# Mutating a nanobody against a hydrogenase iron-sulfur protein

The target was an NAD(P)-dependent iron-only hydrogenase iron-sulfur protein from Proteinivoraceae, possibly just one domain of it. The site combined leucine-rich helical surfaces, interspersed with charged residues, and a neighboring strand and loops.

Target sequence: MKSLKELRELKEKALENLKLRNAPEGAKVRIHVGMGTCGIASGARDVFLGILEEINKKNLEGVSLIQVGCLGNCYEEPIVKVIYPDKEPEVYTKVNVEKGKEIVKNLKL

Starting nanobody: QVQLVESGGGLAQAGGSLRLSCAASGRISVAYLMAWFRQPPGKEREFVAAGLADFRILYYADSVKGRFTISRDNAKNTVYLQMNSLKPEDTAVYYCAALSLYESESPGGRDYWGQGTQVTVSS

Predicted starting complex, target first:
């Protein structure tokens, strides 16, 4: 018999081992995908998965991918934000799956 | 609300095969990790295999690589685990899960777990 807490801990351990959780503080580049209600309606889940697929395909290190809440501008969603340690974030709007993959290909690691 | 129901468990001989099925009662978003876990007798539940992104990305525990294959039939809304070259240590209750990639506190972070199906592998 497993409690909800025990099942959630099992999930989180599994996701961490599969590298499906954000890299801890060591990631040099962070990618945020807006997953607010408007973003989801505009295909943000597919964009998130496309980015994840490209990261895995290229076996990229030093990159974290995180979903975040609403970024506050439904007409520009899906929004993808790329955060570098040493420069201004890059913000991409109206991102589709193909654009998401292009963003990953052009990452400055 | 989604319910997951496992079937196909049973008794097998070492070296044999079984195929598990996980039927979903509702639509599950492609953003979910569809996974199999197992709980051996007296041990904690452990990861076995998973598919993501319409199963374009597959994961296997080292202990089952090359012997188990996870697959999906979109038309039947069903996930499968083909288990070949079974070993006594594969004896466990096998659970199907649909795990959200959202963090636990996110409104979209609901996970679904099946009730399990027993697999017993005799030597």
């Amino acid at each position: 018999m497993k409690s909800l807490k025990e099942l959630r801990e099992l999930k989180e351990k599994a996701l961490e081992n599969l590298k499906l959780r954000n890299a801890p503080e060591g990631a040099k580049v962070r990618i945020h995908v807006g997953m607010g209600t408007c973003g989801i309606a505009s295909g943000a889940r597919d964009v998130f998965l496309g980015i994840l697929e490209e990261i895995n395909k290229k076996n990229l290190e030093g990159v974290s991918l995180i979903q975040v809440g609403c970024l506050g501008n439904c007409y520009e969603e899906p929004i993808v934000k790329v955060i570098y340690p040493d420069k201004e974030p890059e913000v991409y709007t109206k991102v589709n799956v193909e654009k998401g993959k292009e963003i990953v290909k052009n990452l400055k690691l | 609300q989604v319910q997951l129901v496992e079937s196909g468990g049973g008794l097998a001989q070492a070296g044999g095969s079984l195929r598990l099925s996980c039927a979903a009662s509702g639509r599950i978003s492609v953003a979910y990790l569809m996974a199999w876990f197992r709980q051996p007798p007296g041990k904690e539940r452990e990861f076995v295999a998973a598919g993501l992104a319409d199963f374009r990305i597959l994961y296997y525990a080292d202990s089952v690589k090359g012997r188990f294959t996870i697959s999906r039939d979109n038309a039947k809304n069903t996930v499968y685990l083909q288990m070949n070259s079974l070993k006594p240590e594969d004896t466990a209750v096998y659970y199907c899960a649909a795990l959200s990639l959202y963090e636990s506190e996110s409104p979209g972070g609901r996970d679904y777990w099946g009730q399990g199906t027993q697999v017993t592998v005799s030597s």

All structures and binding outcomes here were computed, not measured. Residues are numbered sequentially along each chain, without an antibody numbering scheme.

In the starting model, the binder's framework residues F37, F47 and W113 covered target L7, L10, A14 and L18. CDR2 lay against target L20, L49 and E53, while CDR3 reached from target K11 to Q67. Each candidate was built on, and compared with, the best design so far.

## Candidate 1: L52I+E105G

Predicted affinity increased with L52I+E105G. In CDR2, leucine 52 had rested against target L20 and L49; the branched isoleucine met target L52 instead, and binder I57 gained contact with target N56. CDR3 position 105 made no lasting contact before or after. Better hydrophobic fit may explain the gain, although neither mutation was isolated. Both were carried forward.

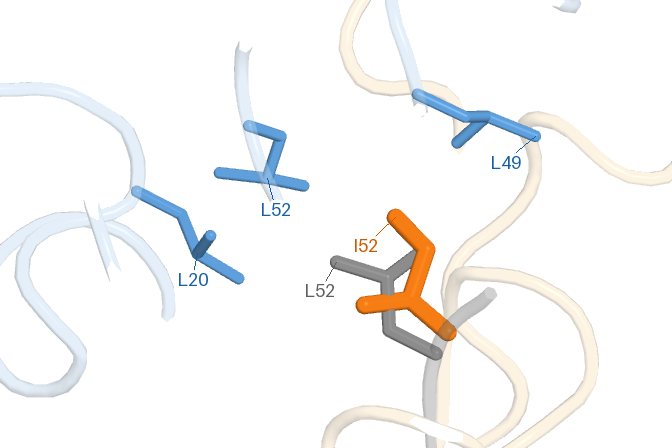
L52I near target L20, L49 and L52, with the old side chain gray, the new one orange and target residues blue. Throughout, dashed lines are the polar contacts of just the one model drawn; the discussion ignores those that don't recur across predictions.

## Candidate 2: Y59A+D111E

Y59A+D111E was computed to be strongly unfavorable, and no reliable binding arrangement emerged. CDR2's Y59 had covered target L18 and L20, and CDR3's D111 had formed a salt bridge with target K11. Alanine probably left the leucines uncovered, while the longer glutamate may have misplaced the charge.

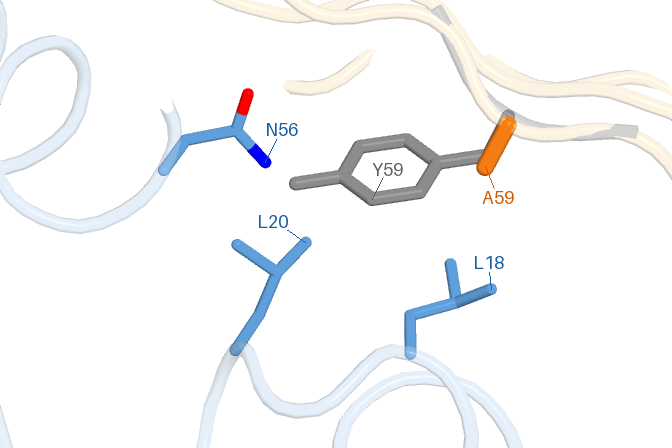
Y59A laid onto the earlier design's pose, with target L18, L20 and N56.

## Candidate 3: L33H+I52L

With L33H+I52L, predicted affinity fell sharply and the binder's placement became uncertain. CDR1's L33 had touched target L20, and binder I52 had touched target L52. Since the starting design had accommodated leucine at 52, the likelier cause was a polar histidine facing a hydrophobic surface.

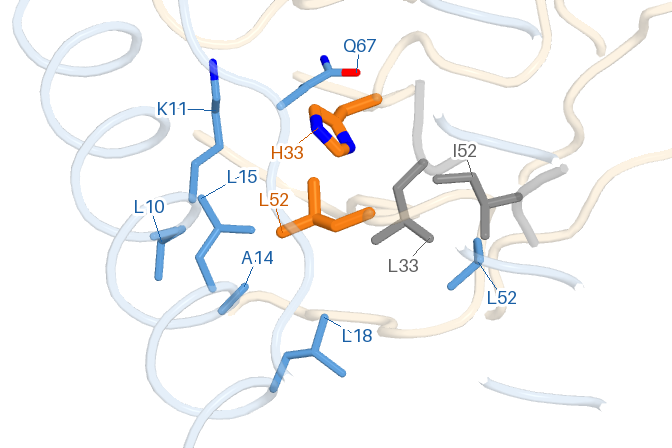
L33H+I52L, with target residues including L15, L18 and L52.

## Candidate 4: Y59L+Y102S

Y59L+Y102S decreased predicted affinity. The binder adopted a different pose, with L59 against target A14 instead of L18 and L20. CDR3's Y102 had made a backbone hydrogen bond to target R21 and rested on Q67 and V68; serine only grazed target R45, D46 and L49. Losing both aromatic rings may have loosened the original arrangement.

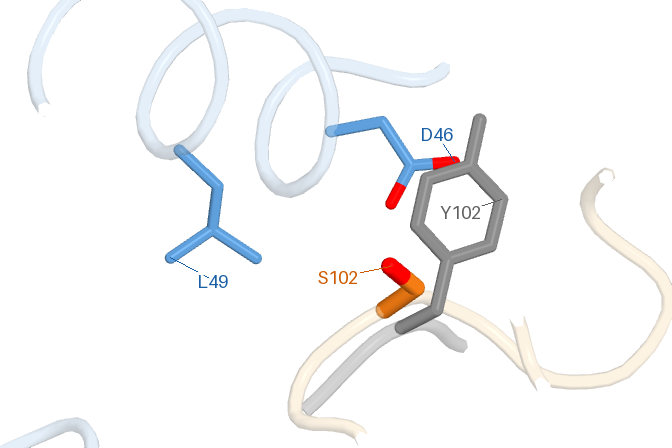
Y102S with the old binder laid onto the new pose, near target D46 and L49.

## Candidate 5: L99K+S104P

The CDR3 pair L99K+S104P was computed to be highly unfavorable, leaving no dependable pose. Binder L99 had lain against target K11, so lysine there could have introduced repulsion. Binder S104 had only brushed target E12 and R21, but proline may have distorted the loop.

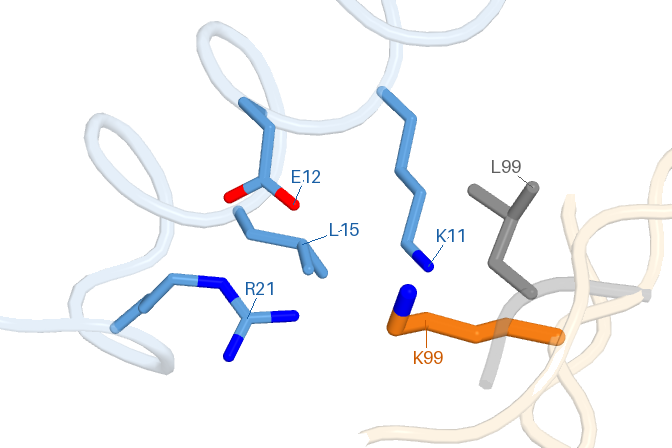
L99K laid onto the earlier design's pose, with target K11, E12, L15 and R21.

## Candidate 6: S100D+D111L

A large decrease in predicted affinity followed S100D+D111L, and the complex could not be modelled with confidence. Both CDR3 residues had engaged target K11, S100 through a backbone hydrogen bond and D111 through its salt bridge. Leucine cannot pair with a charge, and aspartate at 100 apparently did not compensate.

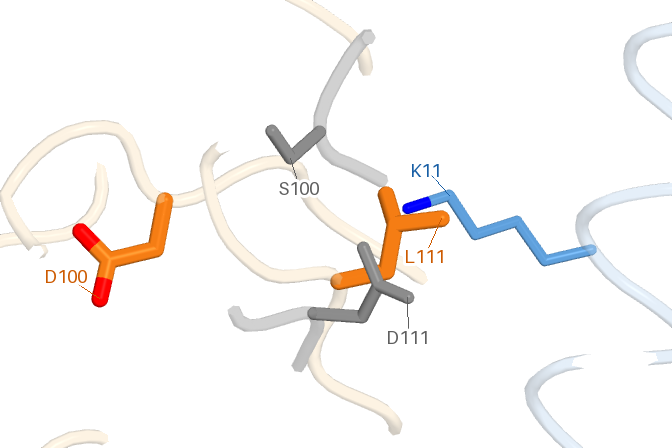
S100D+D111L laid onto the earlier design's pose, with target K11.

## Candidate 7: Y102S+D111Q

Y102S+D111Q also lowered predicted affinity greatly, with no trustworthy pose. The binder gave up the ring beside target Q67 and V68 and the charge facing target K11. Every replacement of binder D111, even glutamate, accompanied an uncertain pose, suggesting that both length and charge mattered, though each came with a second mutation.

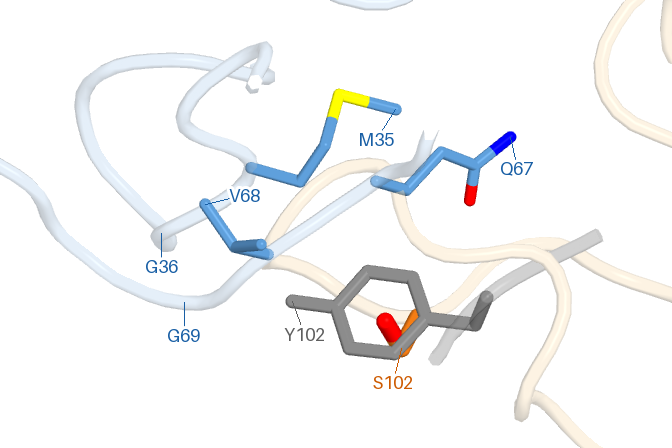
Y102S laid onto the earlier design's pose, with target M35, Q67, V68 and G69.

## Candidate 8: L58T+G109E

L58T+G109E was computed to be strongly favorable. In CDR3, G109 had scarcely reached target K11, whereas glutamate formed salt bridges with target R8 and K11, despite the like charge of target E12 nearby. Binder F47 also gained contact with target A14. CDR2 position 58 had no persistent contact in either form, so charge pairing was the plausible, though unisolated, cause. This became the best design so far.

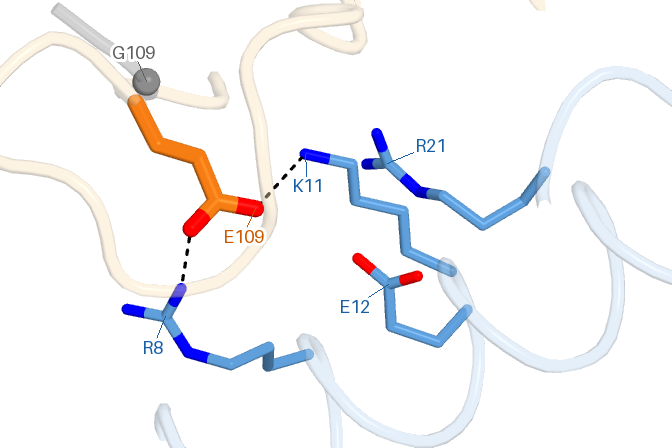
G109E with target R8, K11, E12 and R21.

## Candidate 9: E103D+E109Q

Predicted affinity dropped steeply with E103D+E109Q. CDR3's E103 had lain against target I66 and shared a main-chain hydrogen bond with Q67; the shorter aspartate only skimmed that strand, and binder L101 lost its own bond to target Q67. Neutral Q109 lost the salt bridges to target R8 and K11. Either loss could have weakened the loop's hold.

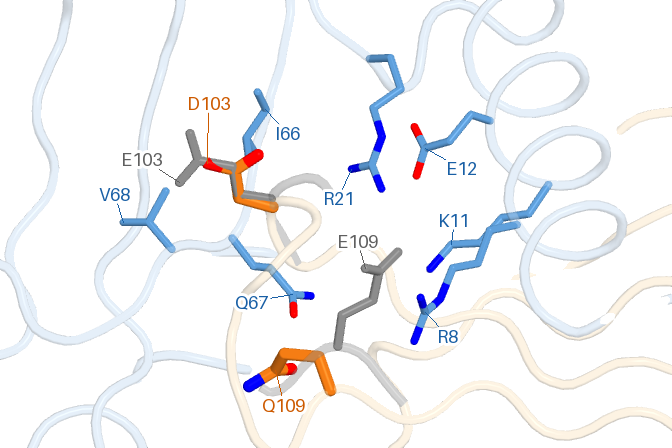
E103D+E109Q with target R8, K11, I66 and Q67.

## Candidate 10: S29F+Y102V

S29F+Y102V was computed to be very unfavorable. CDR1's S29 had hydrogen-bonded to target R45, which a phenylalanine side chain cannot do. Binder Y102 had spanned target M35, Q67 and V68, but both new residues made only glancing contact with Q67. The pose shifted, breaking the salt bridge from binder E44 to target K2 and bringing binder R72 near the like-charged target R45.

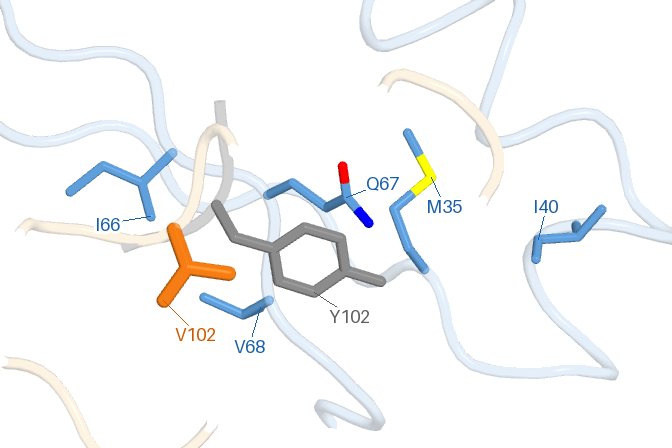
Y102V with target M35, I66, Q67 and V68.

## Candidate 11: S29Y+G105Y

For S29Y+G105Y, predicted affinity decreased substantially. Binder Y29 no longer held target R45, and Y105 just grazed target V68. The binder shifted, and its L33 and Y59 came away from target L20. Together with the previous candidate, this suggested that position 29 was poorly suited to a large ring.

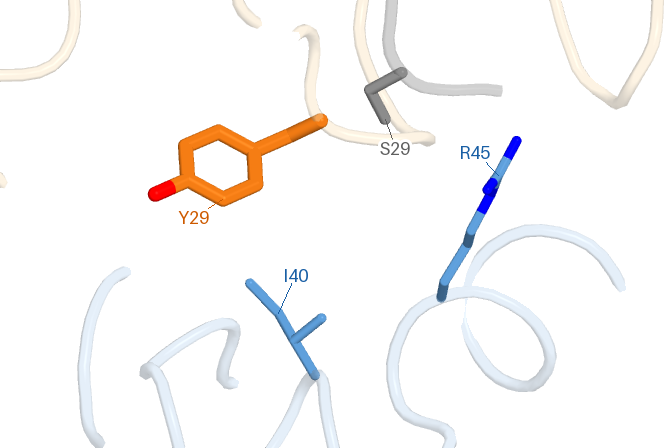
S29Y with target I40 and R45.

## Candidate 12: I52V+A53G

Shortening CDR2 side chains through I52V+A53G decreased predicted affinity. Valine kept contact with target L52 but lost L49, and glycine gave up alanine's contact with target E53. Binder S29 also lost its hydrogen bond to target R45. Despite some new contacts elsewhere, the smaller residues probably fitted this helix less snugly.

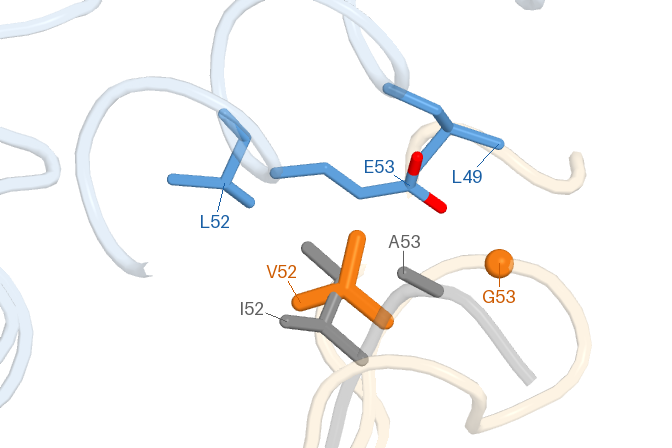
I52V+A53G with target L49, L52 and E53.

## Candidate 13: V30I+A31M

V30I+A31M, in CDR1, was computed to be markedly unfavorable. Binder V30 had touched target L49, and A31 target R45. In a different pose, I30 met target F48, L49 and Q67, while M31 met target L20 and F48. These contacts do not explain the decline, though the added bulk may not have fitted the original arrangement.

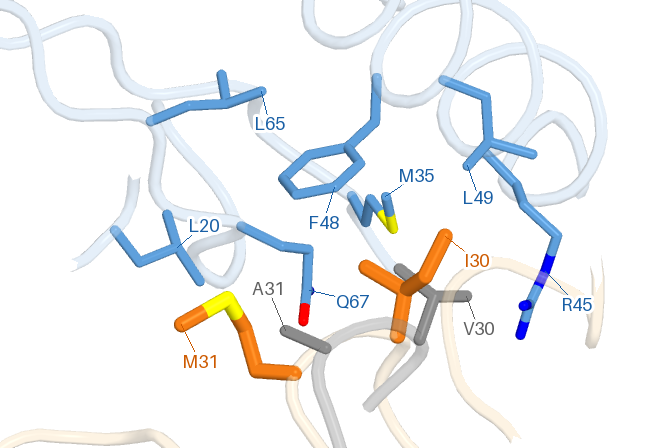
V30I+A31M with the old binder laid onto the new pose, near target L20, R45, F48 and L49.

## Candidate 14: E103M+E109S

E103M+E109S brought a large decrease in predicted affinity. Binder M103 made only faint contact with the strand at target I66 and Q67, and S109 brushed target K11 without a salt bridge. As in candidate 9, both glutamates changed together, so their contributions could not be separated.

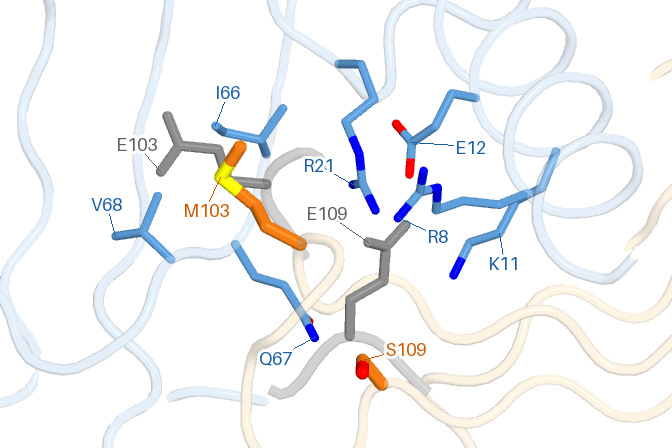
E103M+E109S with target R8, K11, I66 and Q67.

## Candidate 15: V30W+Y102I

V30W+Y102I was computed to be unfavorable. Binder W30 kept contact with target L49 and added R45, but binder S29 lost its hydrogen bond there. Binder I102 preserved the backbone bond to target R21 while losing contact with M35, Q67 and V68. Like serine and valine, isoleucine seemed unable to cover the tyrosine's surface.

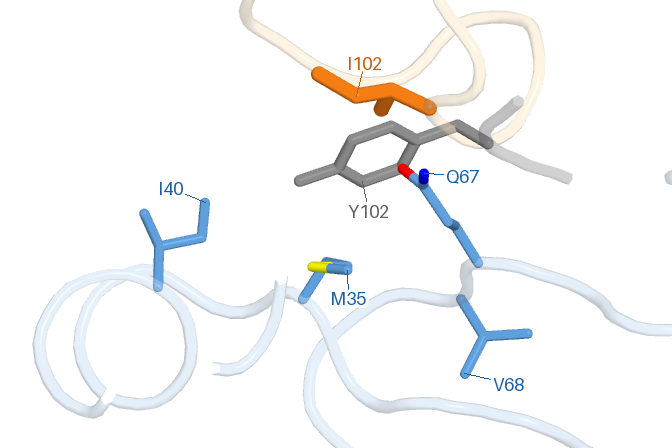
Y102I with target M35, I40, Q67 and V68.

## Candidate 16: S106G+P107R

Predicted affinity rose with S106G+P107R. Neither CDR3 position made sustained target contact before or after. Elsewhere, binder Y102 gained a hydrogen bond to the backbone of target G69, binder E109 traded target R8 for R45, and binder E103 left target I66. Greater loop flexibility may have allowed this, but the contacts leave the cause unclear. Both mutations were kept.

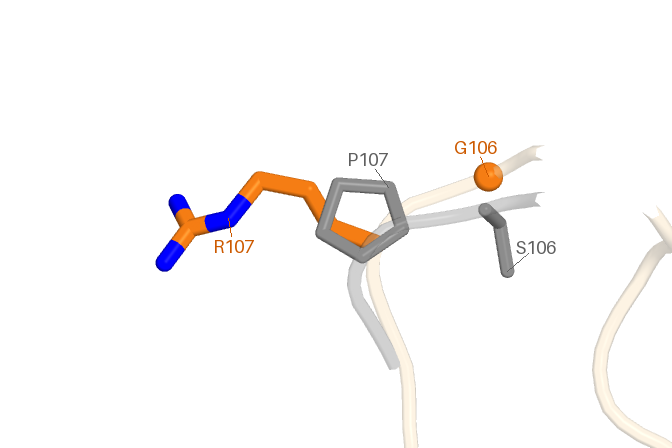
S106G+P107R, with no target residue close enough to be drawn.

## The final design

Candidate 16 was the overall best, carrying L52I+L58T+E105G+S106G+P107R+G109E. Its modelled interface was confident, and its predicted affinity was far above that of the starting design.

Final sequence: QVQLVESGGGLAQAGGSLRLSCAASGRISVAYLMAWFRQPPGKEREFVAAGIADFRITYYADSVKGRFTISRDNAKNTVYLQMNSLKPEDTAVYYCAALSLYESGGRGERDYWGQGTQVTVSS

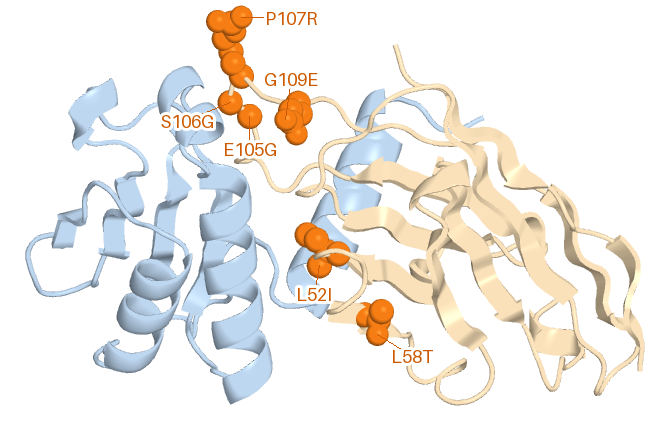
The final complex, with the target pale blue, the binder pale orange and side chains that differ from the start as orange spheres.

## What the predictions favor for this target

The predictions favored hydrophobic coverage of the target's leucines. Binder F37, F47 and W113, never varied, covered target L7, L10, A14 and L18. Binder L33 and Y59 met target L20, binder L101 met target L15 and F48, and isoleucine at binder position 52 fitted target L49 and L52.

Around that core, the favored designs paired charges: a short aspartate at binder 111 for target K11, and glutamate at binder 109 for target R8 and K11 or, finally, R45. Binder E44 and R56 paired with target K2 and E53. Binder Y102 and E103 held the stretch from target Q67 to G69, while small CDR1 residues at 29 to 31 suited target R45 and L49.

The predictions argued against bulkier residues at those CDR1 positions, smaller ones at binder 52, 53, 59 and 102, histidine at 33, lysine at 99, and replacing the CDR3 acids. Because all mutations came in pairs, these preferences remain inferences.